User: How does this starting minibinder sit on its target, a SnoaL-like domain-containing protein?

Target: MSQEETNKQLAITAYQRIFGDLDATGVDQYMSSTFIQHNPTTPDGPEGVKALLQMLISQGVPKQKIMFKHVVAEGDTVFLHSRYEMAGKEWRFIDIYRIEDGKLAEHWDAMMPMPDERGNNNSMF

Starting design: SDDEDEDLEMAKSAMLKMLKAMAKNYPDHAPEFKKLLKELKKNDAKDNAEKLKEVMREAFEKVMEVLSQ

Predicted starting complex, target first:
Amino acid sequence: MSQEETNKQLAITAYQRIFGDLDATGVDQYMSSTFIQHNPTTPDGPEGVKALLQMLISQGVPKQKIMFKHVVAEGDTVFLHSRYEMAGKEWRFIDIYRIEDGKLAEHWDAMMPMPDERGNNNSMF
Amino acid sequence: SDDEDEDLEMAKSAMLKMLKAMAKNYPDHAPEFKKLLKELKKNDAKDNAEKLKEVMREAFEKVMEVLSQ
Repeated sequence: MSQEETNKQLAITAYQRIFGDLDATGVDQYMSSTFIQHNPTTPDGPEGVKALLQMLISQGVPKQKIMFKHVVAEGDTVFLHSRYEMAGKEWRFIDIYRIEDGKLAEHWDAMMPMPDERGNNNSMF
Repeated sequence: SDDEDEDLEMAKSAMLKMLKAMAKNYPDHAPEFKKLLKELKKNDAKDNAEKLKEVMREAFEKVMEVLSQ
């Protein structure tokens, strides 16, 4: 299995464990101790991810099987296109992770919820 | 319980950081986010956990509403 395929499987497994299962021990297992967060609304570092998980749990975000539409690797970077349910809405995420030494080392994202009014009838997924 | 209070305080810390970022990045909504920040800071898990949870829910809903626009 190529390094890029290995990186894809790592990112999928980690994302499910952390954000699908809402399991903070997944942070310890899959994220670098020096994890870097680029989403400006989210706390930095692995401890920032744990705090975010507690916030999501406190707000009733369900444990869920993450639906991945596209997963693409380029070098040490993996792009995850997924569906996520949050705040009573379906969201579409692009999450970008840099992998270093078998760990998630760095993160960026973009996200969009299903809007109330639509310009077309096609699925967002 | 003490564990539940610690979890709620951790959730609160994340929400405070998020509200600060939202107020700065969405100035048309800043007064509402700043009001929610003040309300969150008034409440802690040990003294008034139920009020803290209410303010947390209100804050989360507002953040998601603004991000949905």

Expert: All structures and binding effects here are computed, with no experimental measurements behind them. Along the binder's first helix, Asp7, Met10, Ala11, Ala14 and Met15 lie against a target helix bearing Lys50, Ala51, Gln54 and Met55. Binder Lys17, Met18 and Met22 reach a target loop at Thr41 and Pro43. From the binder's third helix, Phe60 meets target Met55, Gln59, Met86 and Ala87, while Met64 rests on target Ala87 and Trp91.

User: Does K17H compromise recognition of the target?

Expert: No, predicted recognition improves greatly. Binder Lys17 only rests against target Pro43. His17 lies along target Thr41, Thr42 and Pro43 and hydrogen-bonds to the backbone of Pro40 and Thr42. A compact polar ring seems well suited to the loop's exposed backbone. This design becomes the template, the best so far and the basis for the next edit.

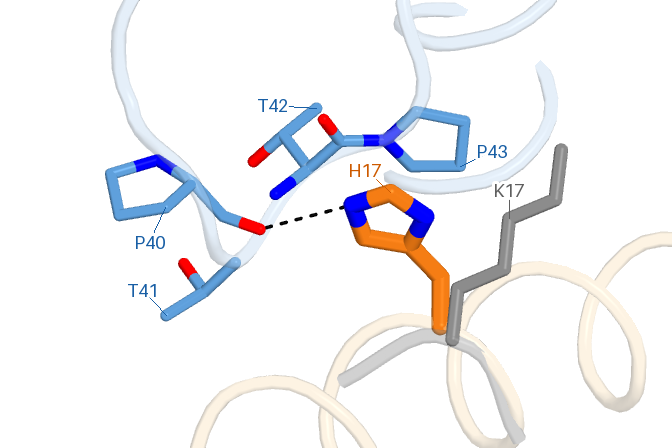
K17H beside target Pro40, Thr41, Thr42 and Pro43, with the old side chain gray, the new one orange and target residues blue. The close-ups each come from a single predicted structure, whose polar contacts are dashed; a bond that most other predictions lack is treated as absent in the text.

User: Should M15R+R57K+M64Y be considered a gain-of-binding variant?

Expert: No, predicted binding falls sharply. In the template, binder Met15 contacts target Met55, binder Arg57 grazes target Gln59, and binder Met64 meets target Met86, Ala87 and Trp91. The variant cannot be placed reliably on the target, so there are no new contacts to interpret, and no single edit can be blamed.

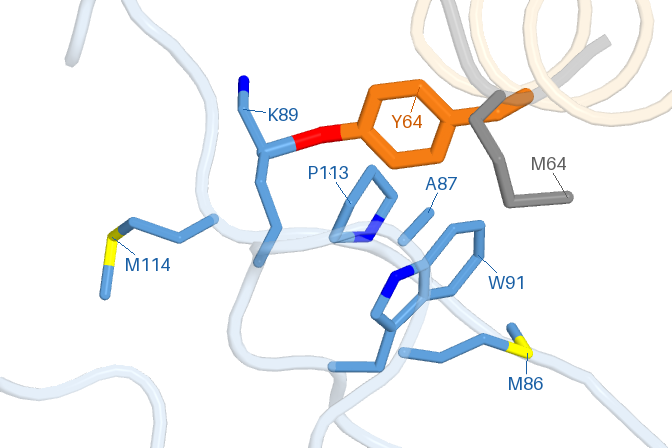
M64Y near target Met86, Ala87, Lys89 and Trp91.

User: What does H17F+M18R do to the binder's affinity for the target?

Expert: Nothing meaningful; computed affinity holds steady. Binder Phe17 keeps histidine's loop packing but cannot form its hydrogen bonds. Binder Arg18 touches target Thr41 and Met55 as methionine does, and adds hydrogen bonds to Thr41, including its backbone. One edit may offset the other, though neither is tried alone. The template stays.

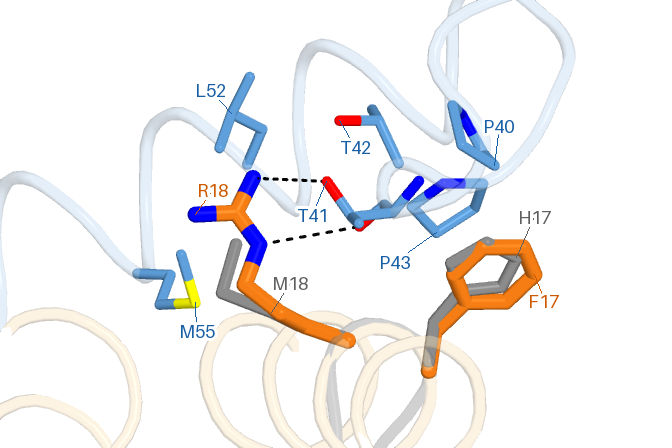
H17F+M18R with the target's Pro40 to Pro43 loop, Leu52 and Met55.

User: Does M10I+R57M compromise recognition?

Expert: Yes, modelled recognition is weaker, so both edits are dropped. Binder Met10 spans target Lys50, Ala51 and Gln54, whereas the shorter, branched isoleucine misses Lys50. Binder residue 57 only brushes target Gln59 either way. Lost reach at position 10 is a plausible cause, but removing the arginine may matter too.

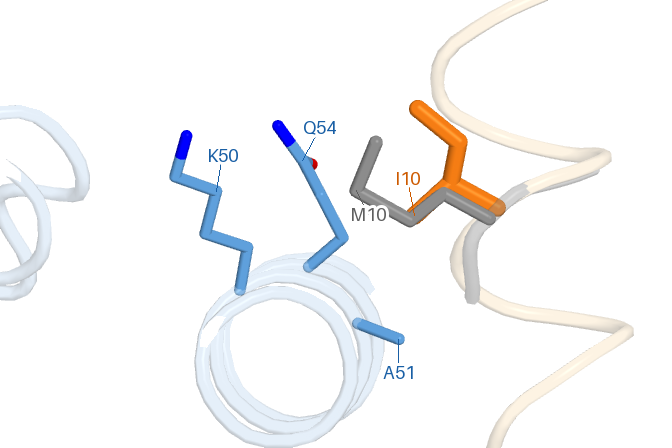
M10I beside target Lys50, Ala51 and Gln54.

User: Is R57L+S68M a gain-of-binding variant?

Expert: No, it is predicted to lose a great deal of binding. Binder Leu57, like arginine, hardly reaches target Gln59. Binder Met68 settles against target Lys89, Trp91 and Pro113, which serine only skims. These contacts do not explain the loss.

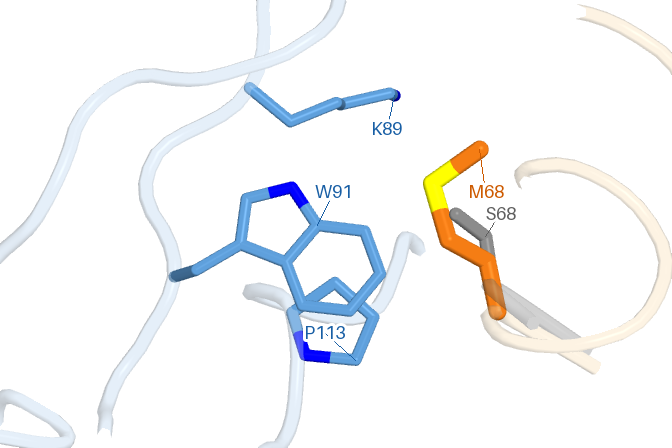
S68M with target Lys89, Trp91 and Pro113.

User: What does M64Y alone do to affinity?

Expert: It lowers predicted affinity. Binder Tyr64 meets the same target residues as methionine, Met86, Ala87 and Trp91, and binder Arg57 even gains contact with target Gln59. The contacts leave the cause open, though a flexible chain may fit this patch better than a rigid ring. The template keeps Met64.

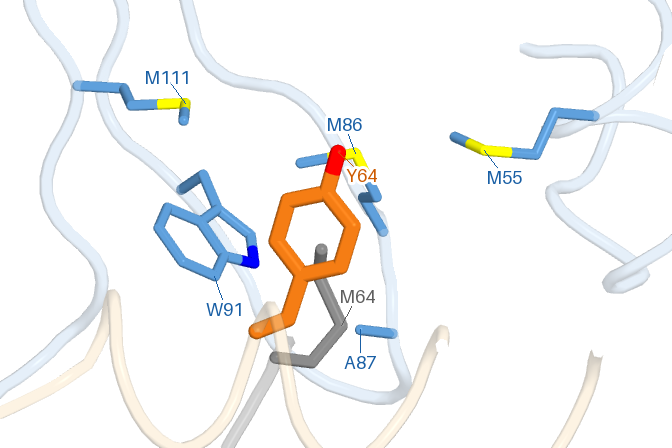
M64Y near target Met55, Met86, Ala87 and Trp91.

User: Does M15Y compromise recognition of the target?

Expert: Yes, severely, according to the prediction. Binder Tyr15 retains methionine's contact with target Met55 and adds hydrogen bonds to target Ser58 and Gln59. However, binder Ala11 and Phe60 lose target Met55, and binder Met18 loses target Thr41. The bulky ring probably disturbs more packing than its hydrogen bonds repay, and the edit is left behind.

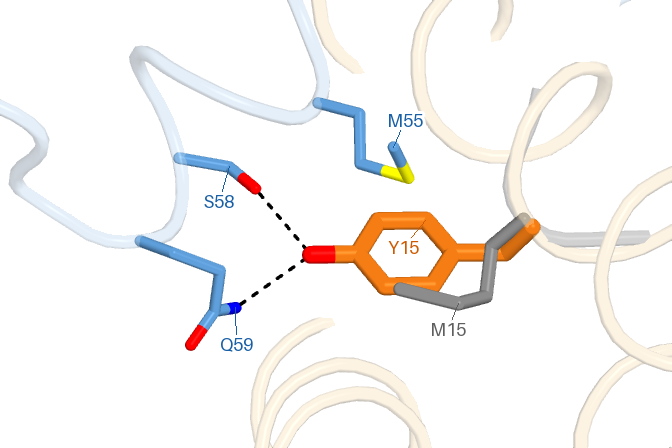
M15Y beside target Met55, Ser58 and Gln59.

User: Should D2E+D7K+F60W count as a gain-of-binding variant?

Expert: Yes, it gains predicted binding. Binder Trp60 keeps phenylalanine's contacts with target Met55, Gln59 and Ala87, gives up Met86, and reaches Leu56 and Val61. Binder Arg57 now lies against target Gln59 and hydrogen-bonds to its side chain and backbone. Binder residue 7 touches target Gln54 before and after, while binder residue 2 has no lasting contact in either form. The larger ring plausibly fills a hydrophobic patch better, but its share is not isolated. All three edits enter the template.

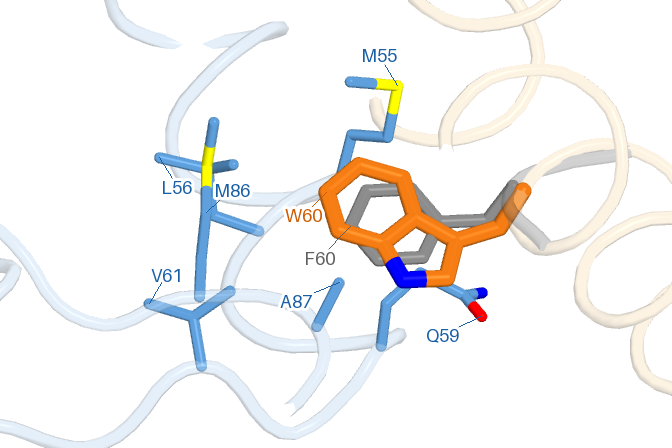
F60W among target Met55, Leu56, Gln59, Val61, Met86 and Ala87.

User: What does S68I do to affinity?

Expert: Expected affinity hardly moves, so the template keeps serine. Binder Ile68 turns glancing contacts with target Lys89, Trp91 and Pro113 into fuller packing, while binder Trp60 loses target Ala87. The two changes may cancel, or this patch may simply offer little.

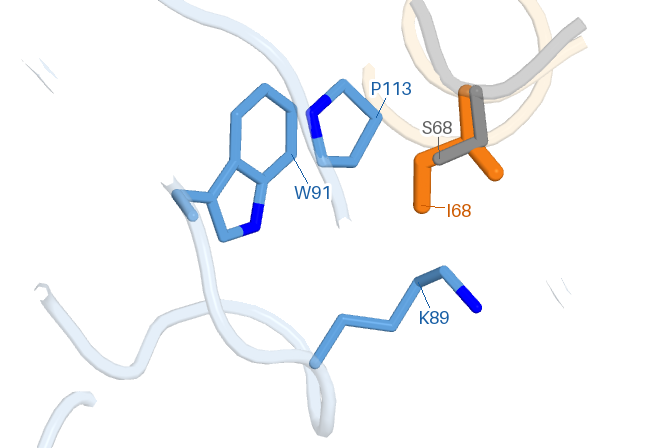
S68I beside target Lys89, Trp91 and Pro113.

User: Does E58K compromise recognition?

Expert: No, predicted recognition is essentially unaffected. Position 58, on the binder's third helix, has no persistent target contact as glutamate or lysine, which probably explains why reversing its charge matters so little. The template is unchanged.

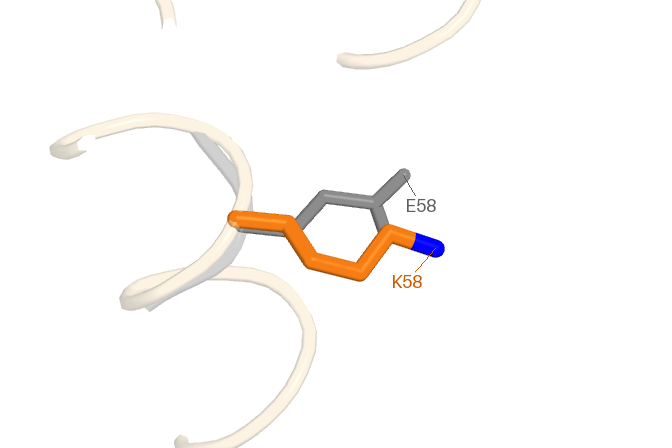
E58K, with no target residue close enough to be drawn.

User: Should M10V+M56Y be considered a gain-of-binding variant?

Expert: No, computed binding drops steeply. Binder Val10 keeps target Ala51 and Gln54 but loses Lys50, as isoleucine does. On the binder's third helix, Tyr56 still skims target Ser58 and Gln59 but lacks methionine's light touch on Met55. Binder Met15 gains target Gln59, yet binder Met18 loses target Thr41, and binder Arg57 loses its hydrogen bond to the target backbone. Either edit could be shifting how the helices sit, and neither is kept.

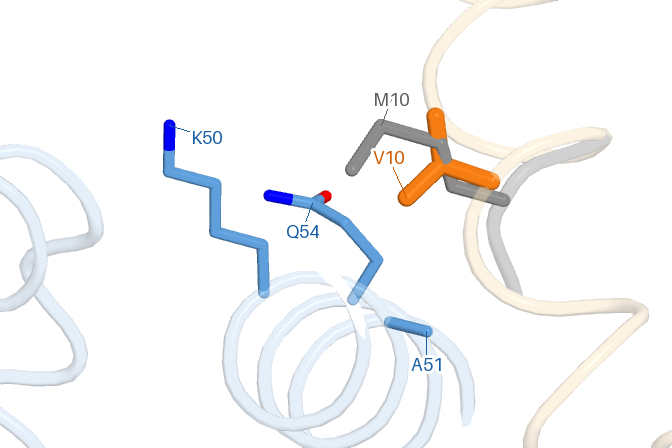
M10V with target Lys50, Ala51 and Gln54.

User: What does A21Q+N25M do to the binder's affinity?

Expert: It raises modelled affinity. On the binder's first helix, Ala21 touches only target Thr41, while the longer Gln21 also reaches Pro40. Binder Met25 grazes target Thr41, where asparagine has no stable contact. Wider coverage of the loop may explain the gain, although the two edits cannot be separated. Both join the template.

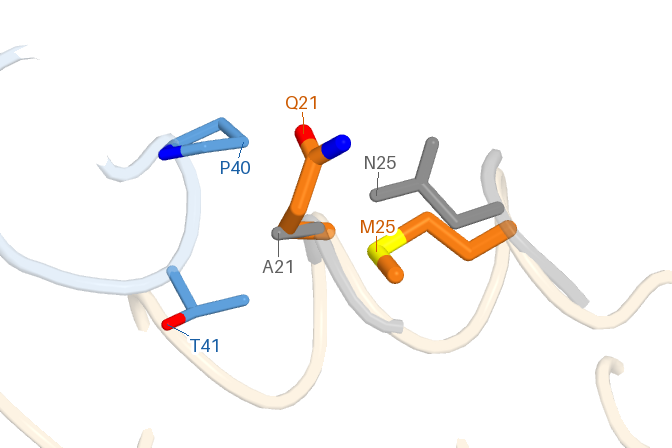
A21Q+N25M beside target Pro40 and Thr41.

User: Does A11Q+W60I compromise recognition of the target?

Expert: Yes, predicted recognition suffers badly. The template's Ala11 sits against target Gln54 and Met55, and its Trp60 covers target Met55, Leu56, Gln59, Val61, Met86 and Ala87. No dependable bound arrangement emerges for the variant. Glutamine might crowd the target helix and isoleucine might leave a gap, but both ideas are conjecture.

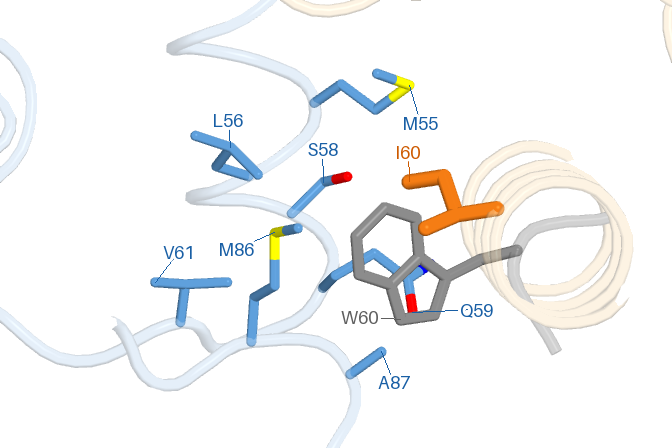
W60I among target Met55, Leu56, Gln59, Val61, Met86 and Ala87.

User: Is A14L+H17L a gain-of-binding variant?

Expert: No, the predicted loss is large. Binder Leu14 adds target Pro43 and Leu52 to alanine's contacts with Ala51 and Met55. Binder Leu17 still touches target Thr42 and Pro43, but loses Thr41 and histidine's backbone hydrogen bonds. Unlike in the H17F+M18R trial, no new hydrogen bonds replace them. That could account for the loss, as could crowding at binder position 14.

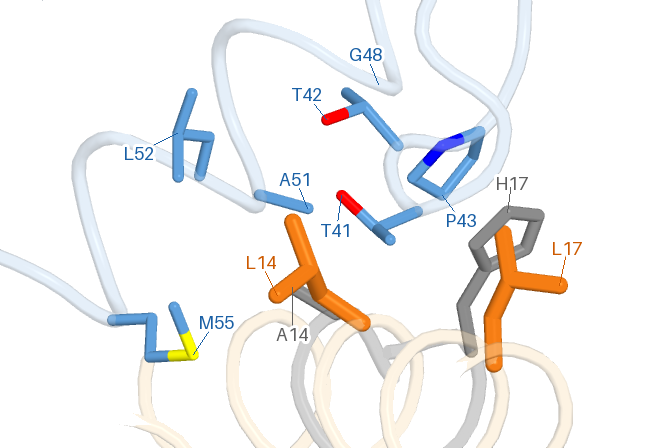
A14L+H17L with target Thr41, Thr42, Pro43, Ala51, Leu52 and Met55.

User: What does S68M alone do to affinity?

Expert: Computed affinity stays about level, and the edit is not adopted. Binder Ser68 touches target Lys89 in this template. Methionine adds target Trp91 and Pro113, while binder Trp60 loses target Ala87, much as with S68I. This points toward R57L as the source of the R57L+S68M loss, although the templates differ.

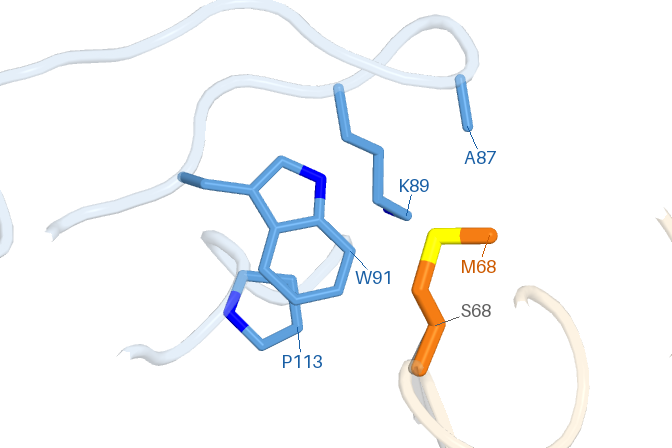
S68M near target Ala87, Lys89, Trp91 and Pro113.

User: Does M15K+R57L compromise recognition?

Expert: Yes, recognition is predicted to be far weaker. Binder Leu57 loses arginine's hydrogen bonds to target Gln59 and scarcely reaches it. Binder Lys15 still contacts target Met55, but brings a charge next to that hydrophobic side chain. Both edits could contribute, and the template stands.

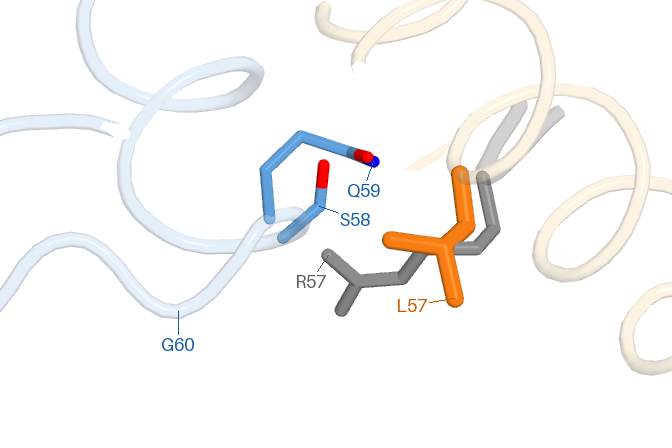
R57L beside target Ser58, Gln59 and Gly60.

User: Which design is best overall?

Expert: The one carrying D2E+D7K+K17H+A21Q+N25M+F60W. It has a confidently modelled interface and is predicted to bind far better than the starting design.

Final design: SEDEDEKLEMAKSAMLHMLKQMAKMYPDHAPEFKKLLKELKKNDAKDNAEKLKEVMREAWEKVMEVLSQ

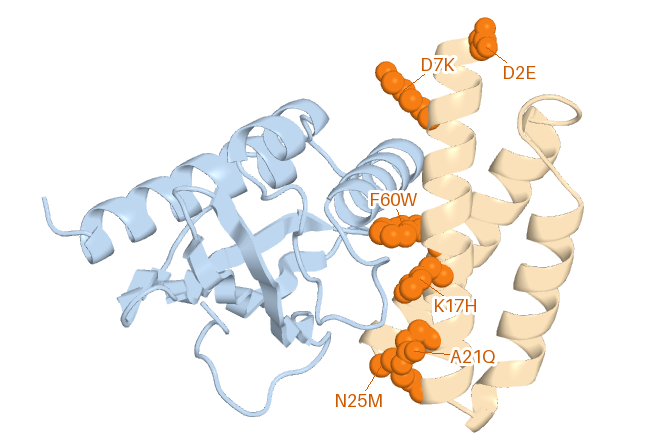
The whole final complex, with the target pale blue, the binder pale orange and side chains that differ from the start as orange spheres.

User: What does this target want from a binder?

Expert: At the target's Pro40 to Pro43 loop, the predictions favor packing combined with hydrogen bonds to the backbone. Binder His17 is the clearest example, with Met18 alongside and Gln21 and Met25 favored as a pair.

Around target Met55, they favor a close hydrophobic fit from the binder: flexible methionines at 10 and 15, small alanines at 11 and 14, and a large aromatic ring at 60. Except at 15, that evidence comes from combined edits. They also favor a long hydrogen-bond donor, binder Arg57, facing target Gln59, and methionine over tyrosine at binder position 64, by target Ala87 and Trp91.

On the binder, the predictions argue against tyrosine at 15, and against combinations that shorten 10 or 60, enlarge 11 or 14, put a charge at 15, or remove hydrogen bonding at 17 or 57 without replacement. Reversing the charge at 58 or adding hydrophobic bulk at 68 brings no expected benefit. New contacts appear most useful when the existing packing around target Met55 and the hydrogen bonds to the loop survive.